Student: How does a binder grip a site where greasy side chains sit among exposed backbone groups and charges of both signs? That is the problem posed by the citrate lyase acyl carrier protein from Desulfovibrio.

The target sequence is: MSARISALAGTLESNDILITISSVDGGANSVSLSSIVINQFGPAIRAVIDQCLASSGLSGVEVTAQDKGALECTIKARMETAIARYKEKM

The starting minibinder, 87 residues long, is: SRRARVINIIVRELAKEFKKLVIDPKDQDQERQFIVQLKLKVDKVLKENGLSDSEKFKVAAKLDKKLQKKAKTPEDERKLIEEMAAQ

Predicted structure:
Amino acid sequence: MSARISALAGTLESNDILITISSVDGGANSVSLSSIVINQFGPAIRAVIDQCLASSGLSGVEVTAQDKGALECTIKARMETAIARYKEKM
Amino acid sequence: SRRARVINIIVRELAKEFKKLVIDPKDQDQERQFIVQLKLKVDKVLKENGLSDSEKFKVAAKLDKKLQKKAKTPEDERKLIEEMAAQ
């Protein structure tokens, strides 16, 4: 039996990013990004998320990121918190 | 405090960047450009002051808390930044 695990960090308020990490069947990770500045910062936001996820050692997760203009340091902090919360539930 | 000092630098740099700017709330491109310039300037100041990632987050969180307290729109944020810089 596989239990669904989900954790989140951040908010949908201005200058924040909401990160949701959910378990999925299979080993591949995926990232879904939306952002109010996707055209200007999409690759940079994605790179930060990818690096945090790679450093986490997690597999079999889907990361959903909903960005409302978060600074790079905020994105890192929210990713680290979401990863920690997810790992606590494993 | 160092956090307050960096916030003052950020606020003054933003006020200079946005001098004479009025953001039309009916023009999403103007609002997006404000957000873009805000992110660029804040990231630059944080990097130039040699802060660790943890310190950058604490500064950013405090700045954001100050702005969110009174500001609902980008133009509200611009006005508040101008007011904070004048102090």

Tutor: It has to cover nonpolar surface while giving partners to the polar groups it shields from water. The starting binder lays helix 2 across target V37, F41 and L71, and helix 3 against target C73, T74, K76 and A77. Every structure and outcome here is a computed prediction, with no laboratory measurement behind it.

Student: What does D43E/L46A do to the starting design?

Tutor: It scores far below the start. Binder D43 and L46, in helix 2, both graze target L71, with D43 also near target E72 and L46 near target C73. The mutant cannot be placed reliably on the target. Either the longer acid or the lost leucine bulk could be responsible, and neither is kept.

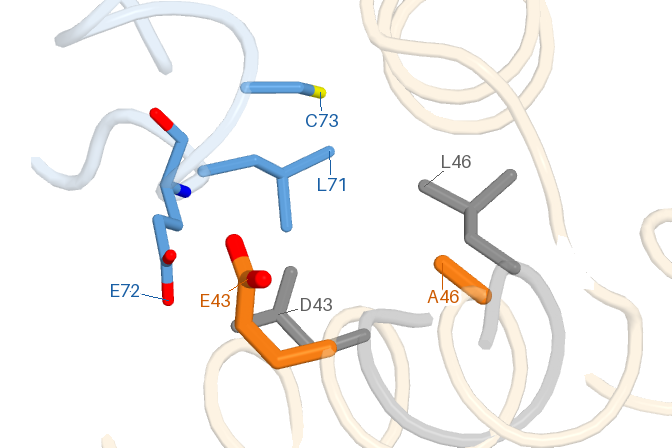
D43E/L46A laid onto the earlier pose beside target L71, E72 and C73, with old side chains gray, new ones orange and target residues blue. Dashes in these pictures mark polar contacts in a single prediction; the description keeps to bonds found in a majority of the models.

Student: How about V36I/F57M?

Tutor: This mutant ranks higher and becomes the current lead. In helix 2, binder I36 meets target V37, Q40 and F41, just as valine does. In helix 3, M57 keeps the phenylalanine's contacts with target T74 and A77 and adds C73, perhaps because a flexible chain follows the surface better than a ring. Binder E31 gains a hydrogen bond to target S14, and binder D43 gains one to the backbone of target E72, while some other contacts go, including binder Q68's bond to the target S14 backbone. The two mutations share the credit.

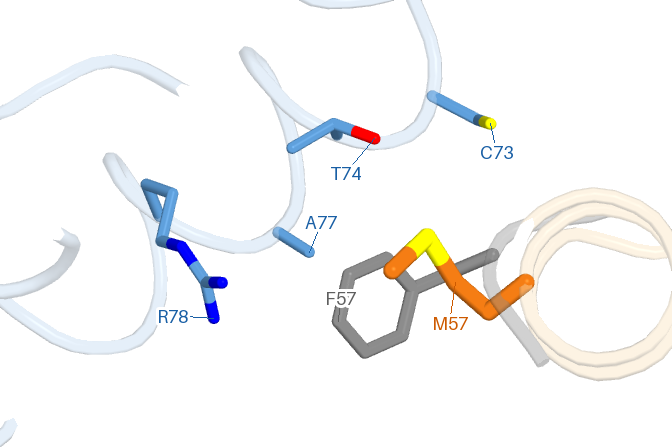
F57M with target C73, T74, A77 and R78.

Student: And D53N, on that new background?

Tutor: It ranks lower than the current lead. Binder D53 in helix 3 forms a salt bridge with target K76. Asparagine still touches that lysine but has no charge to pair with it, and binder E31's bond to target S14 also disappears. The salt bridge seems worth having, even with the negative target E80 nearby.

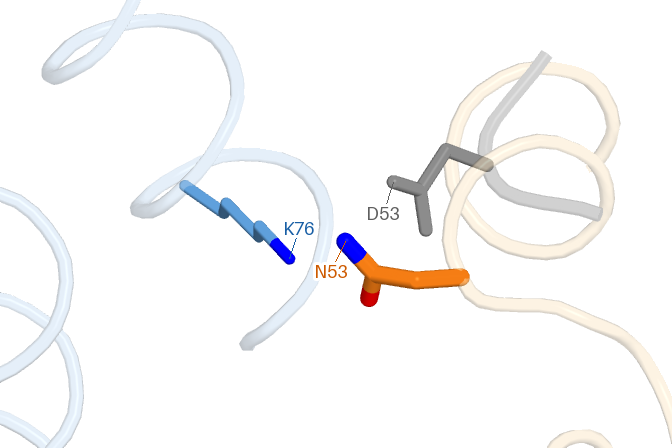
D53N beside target K76.

Student: What about D53E?

Tutor: It scores about level, so D53 stays. Glutamate keeps the salt bridge to target K76, though it no longer lies snugly against that residue. Taken with the asparagine result, this suggests that charge matters more than length here.

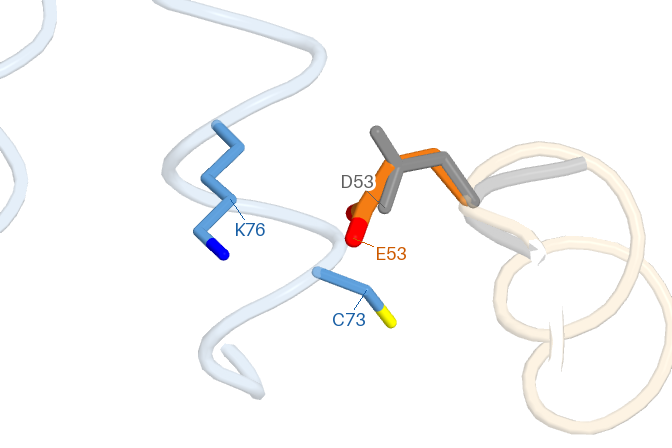
D53E with target C73 and K76.

Student: How does E31Q/L40V fare?

Tutor: It scores far below the current lead. Both positions are in helix 2. Binder E31 hydrogen-bonds to target S14, whereas Q31 finds no lasting partner. Binder L40 rests against target F41, which the shorter valine scarcely reaches. Binder K39 also loses contact with target V37 and G69, so the disturbance spreads, but neither mutation can be singled out.

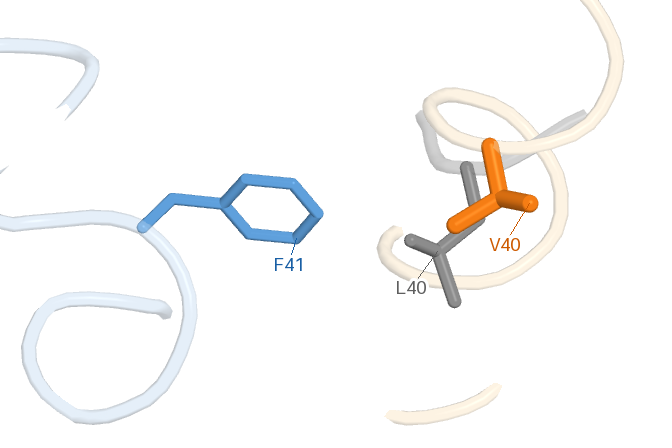
L40V beside target F41.

Student: What happens with D43L?

Tutor: The mutant ranks far lower. Binder D43 lies against target E72 and hydrogen-bonds to its backbone, despite their like charges. With leucine, no dependable binding arrangement emerges. A carboxylate can accept a hydrogen bond from a backbone amide and a hydrocarbon cannot, which plausibly outweighs any relief from repulsion.

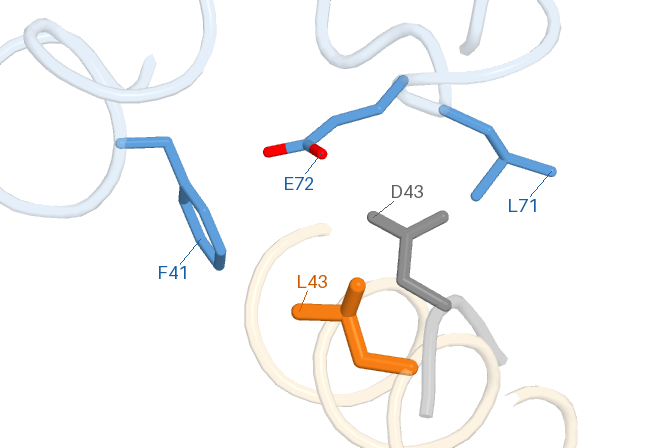
D43L with target F41, L71 and E72.

Student: And K39Y?

Tutor: That scores far below the current lead too. From helix 2, binder K39 runs along target V37, F41 and G69 and hydrogen-bonds to the backbone of target A70. The tyrosine mutant has no well-defined position on the target. Lysine offers a slender nonpolar stem with a hydrogen-bonding tip, and a rigid ring probably cannot match that geometry.

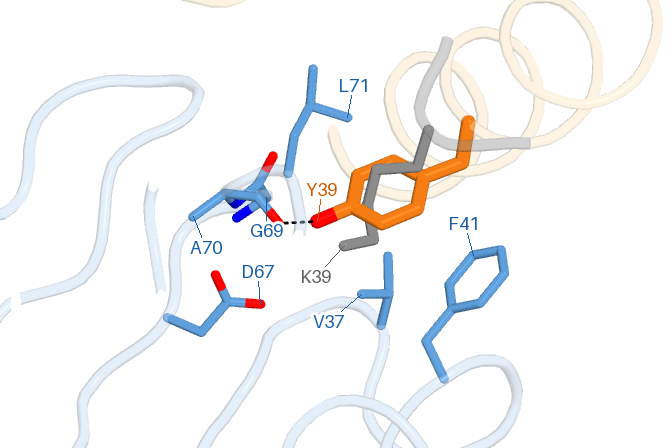
K39Y among target V37, F41, G69, A70 and L71.

Student: What if it is paired, as K39Y/K56I?

Tutor: Again it ranks far lower. In the current lead, K39 makes those same contacts, and binder K56 in helix 3 leans on target C73. The double mutant's placement is uncertain. Since K39Y alone does as much, this says little about I56, except that it offers no rescue.

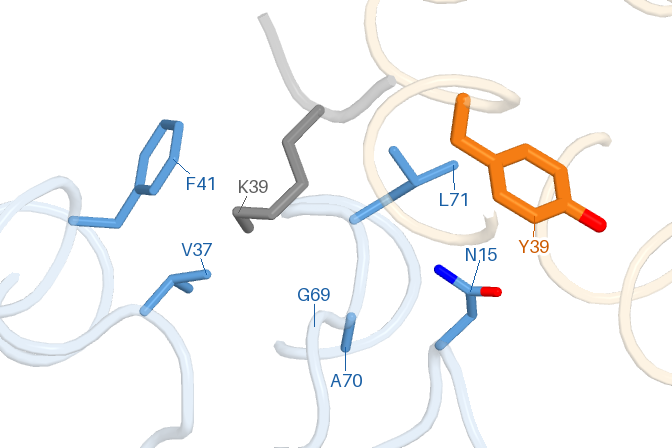
K39Y from the double mutant, laid onto the earlier pose near target V37, F41, G69, A70 and L71.

Student: What does K70S do?

Tutor: It scores far below the current lead. Binder K70 sits in a loop and only brushes target E13, while serine makes no consistent contact. Yet the binder shifts: its E31 loses the bond to target S14, and its K39 leaves target V37 and G69, although binder I35 and A60 gain contacts. The local contacts do not explain why it moves.

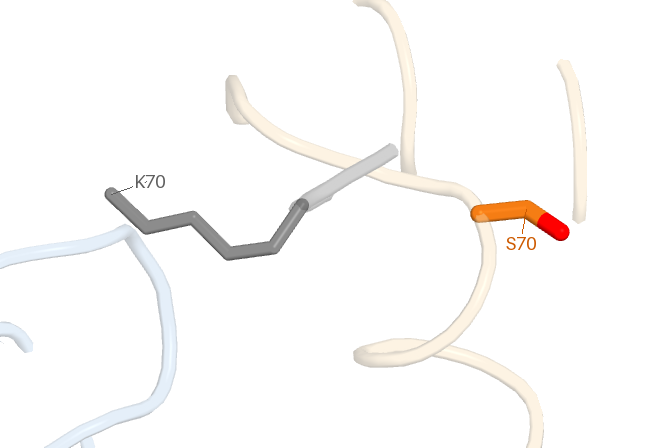
K70S, with the old binder laid onto the new pose and no target residue close enough to draw.

Student: How about A60M?

Tutor: This one ranks far lower. Binder A60 in helix 3 just reaches target L71, and with methionine the complex cannot be modelled with confidence. A light contact need not mean spare room, and the larger side chain may crowd the interface.

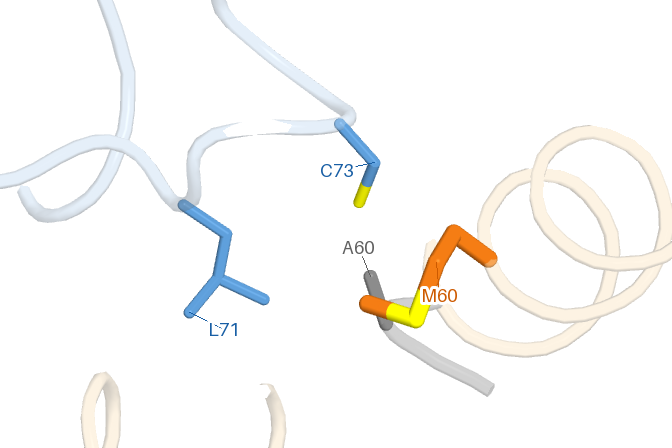
A60M laid onto the earlier pose beside target L71 and C73.

Student: And R32L?

Tutor: It scores above the current lead and takes its place. Arginine and leucine at this helix 2 position both skim target I36 and V37, and binder I36 loses its contact with target V37, so the contacts do not account for the gain. One possibility is that a nonpolar side chain suits those greasy neighbours better than a charged one.

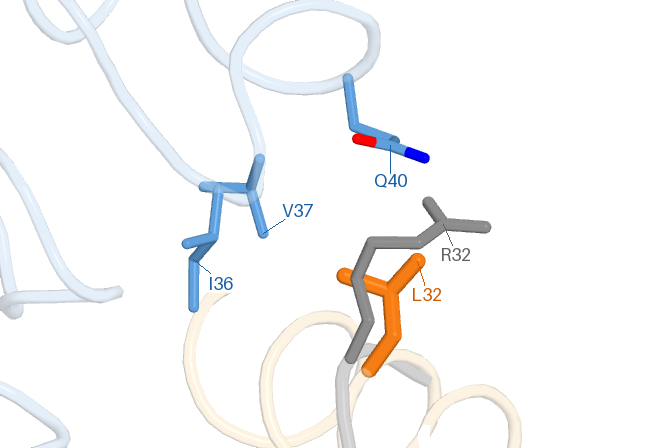
R32L with target I36, V37 and Q40.

Student: With L32 in place, what does D43L do?

Tutor: It still ranks far lower. Here binder D43 nestles against target L71 and E72 and bonds to the E72 backbone, while leucine again leaves the docking unresolved. The same result on two backgrounds strengthens the case that this position needs its polar group.

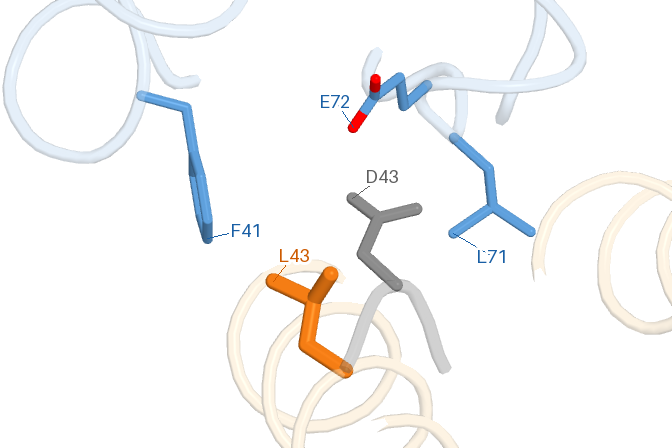
D43L on the L32 background, with target F41, L71 and E72.

Student: What about K47Y?

Tutor: The mutant scores below the current lead. Neither lysine nor tyrosine at this helix 2 position holds a contact with the target, so the interface offers no explanation. An effect on the binder's own helix or overall charge is conceivable.

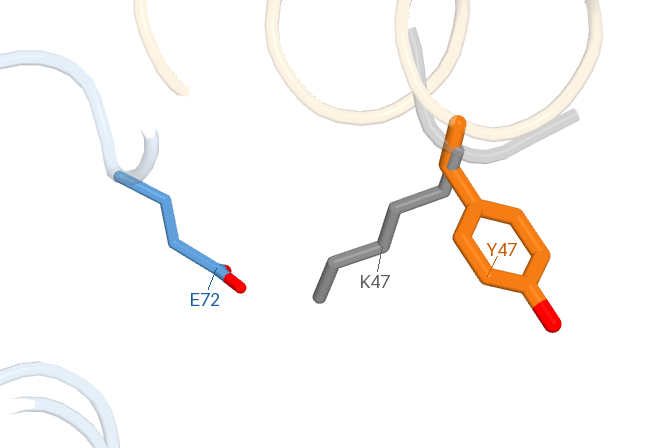
K47Y with target E72.

Student: How does K39A/K56I compare?

Tutor: It ranks far lower. In the current lead, binder K39 touches target V37 and F41 and bonds to the target A70 backbone, while binder K56 meets target C73. The mutant yields no trustworthy arrangement. Alanine has neither lysine's reach nor its amino group, which fits a need for K39, but K56I could contribute as well.

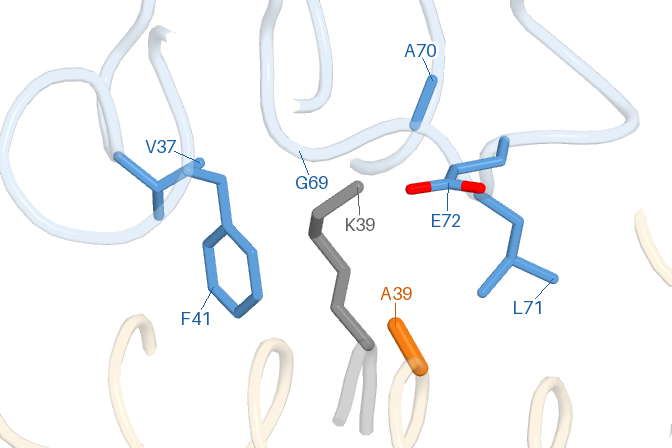
K39A laid onto the earlier pose near target V37, F41, G69, A70, L71 and E72.

Student: And L40Q?

Tutor: It ranks higher, and joins L32, I36 and M57 in the current lead. Binder Q40 lies against target F41 as leucine does. Nearby, target V37 regains contact with binder I36 and loses it with binder K39. Glutamine may reach the ring with its methylene groups while its amide tolerates water better, but no new hydrogen bond appears, so the reason is uncertain.

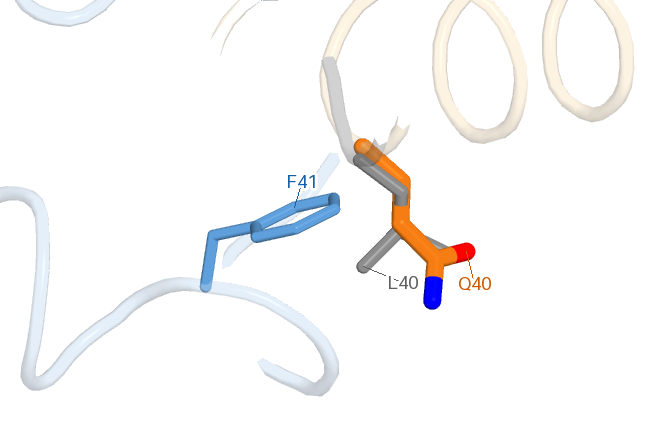
L40Q beside target F41.

Student: What does D43T give?

Tutor: A mutant that scores far below the current lead. Binder D43's contacts with target L71 and E72 vanish, backbone bond included, and threonine keeps no stable contact. New ones form elsewhere, such as binder K70 with target E13 and binder K72 with target D16, without making up the difference. Polarity alone seems insufficient, and aspartate's geometry or charge probably matters.

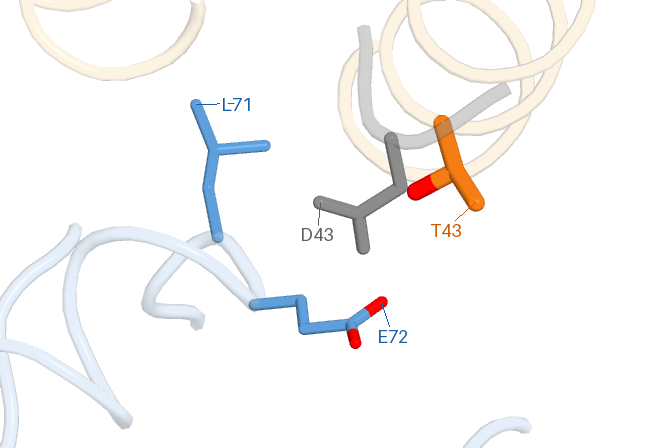
D43T with target L71 and E72.

Student: How about I36V/D53E?

Tutor: It ranks about even with the current lead, which stays as it is. Binder V36 meets target V37, Q40 and F41 as isoleucine does, and binder E53 preserves both the contact and the salt bridge with target K76. Since D53E alone is also neutral, valine and isoleucine look interchangeable at binder position 36. That hints that F57M matters more in V36I/F57M, though no mutant isolates it.

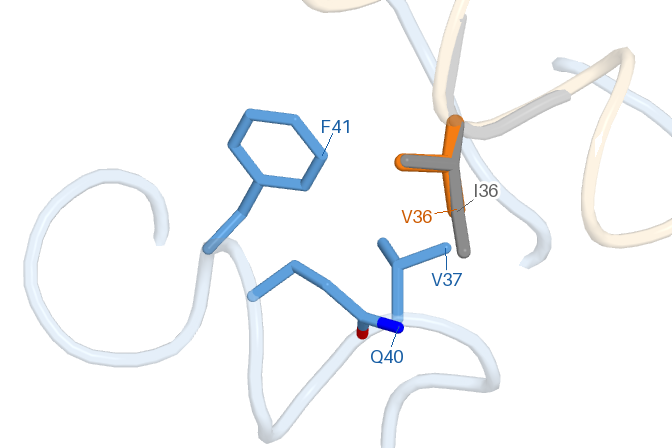
I36V with target V37, Q40 and F41.

Student: And A60L?

Tutor: It scores far below the current lead. Leucine presses against target L71 and C73, which alanine only grazes, but binder I36 loses target V37 and binder M57 loses target T74. As with methionine, the likely trouble is bulk: a closer contact here may prop the surrounding surfaces apart.

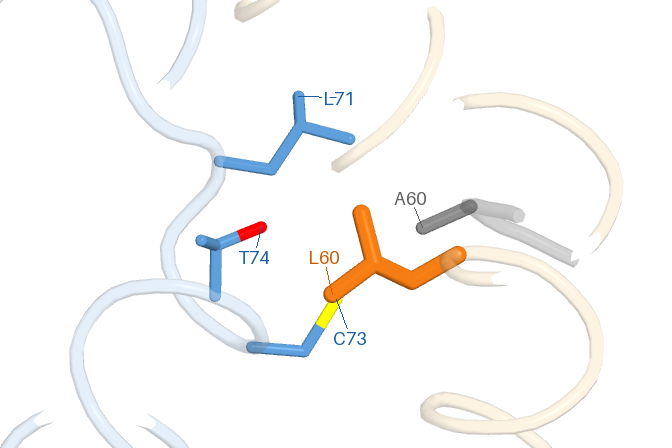
A60L with target L71, C73 and T74.

Student: Which design comes out best overall?

Tutor: The one carrying R32L/V36I/L40Q/F57M. It ranks far higher than the start, and its interface is predicted with confidence.

Its sequence is: SRRARVINIIVRELAKEFKKLVIDPKDQDQELQFIIQLKQKVDKVLKENGLSDSEKMKVAAKLDKKLQKKAKTPEDERKLIEEMAAQ

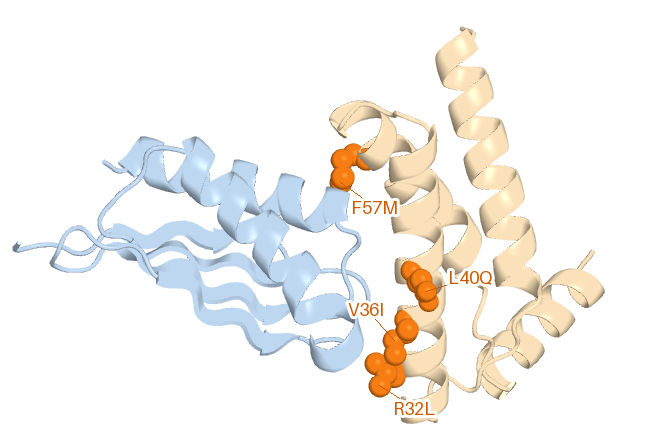
The whole final complex, with the target pale blue, the binder pale orange and side chains that differ from the start as orange spheres.

Student: So what does this target want from a binder?

Tutor: The predictions favor two side chains on binder helix 2 that hydrogen-bond to the target's backbone: K39 to target A70, and D43 to target E72. Every mutant that replaces either ranks far lower. Around them, the favored design has aliphatic residues at binder positions 32, 35 and 36, covering target I36, V37 and F41, and at 42, covering target L71. Binder position 40 appears to need enough reach for target F41, with glutamine preferred over leucine.

On helix 3, the predictions favor an acid of either length at binder position 53, facing target K76. The best design also sets binder K56 against target C73 and the flexible binder M57 across target C73, T74 and A77. The predictions argue against casually replacing binder K47 or K70, however little they touch the target. At the interface itself, they warn against a ring at binder position 39, leucine or threonine at 43, a neutral amide at 53, and a bulky side chain in place of the small alanine at 60.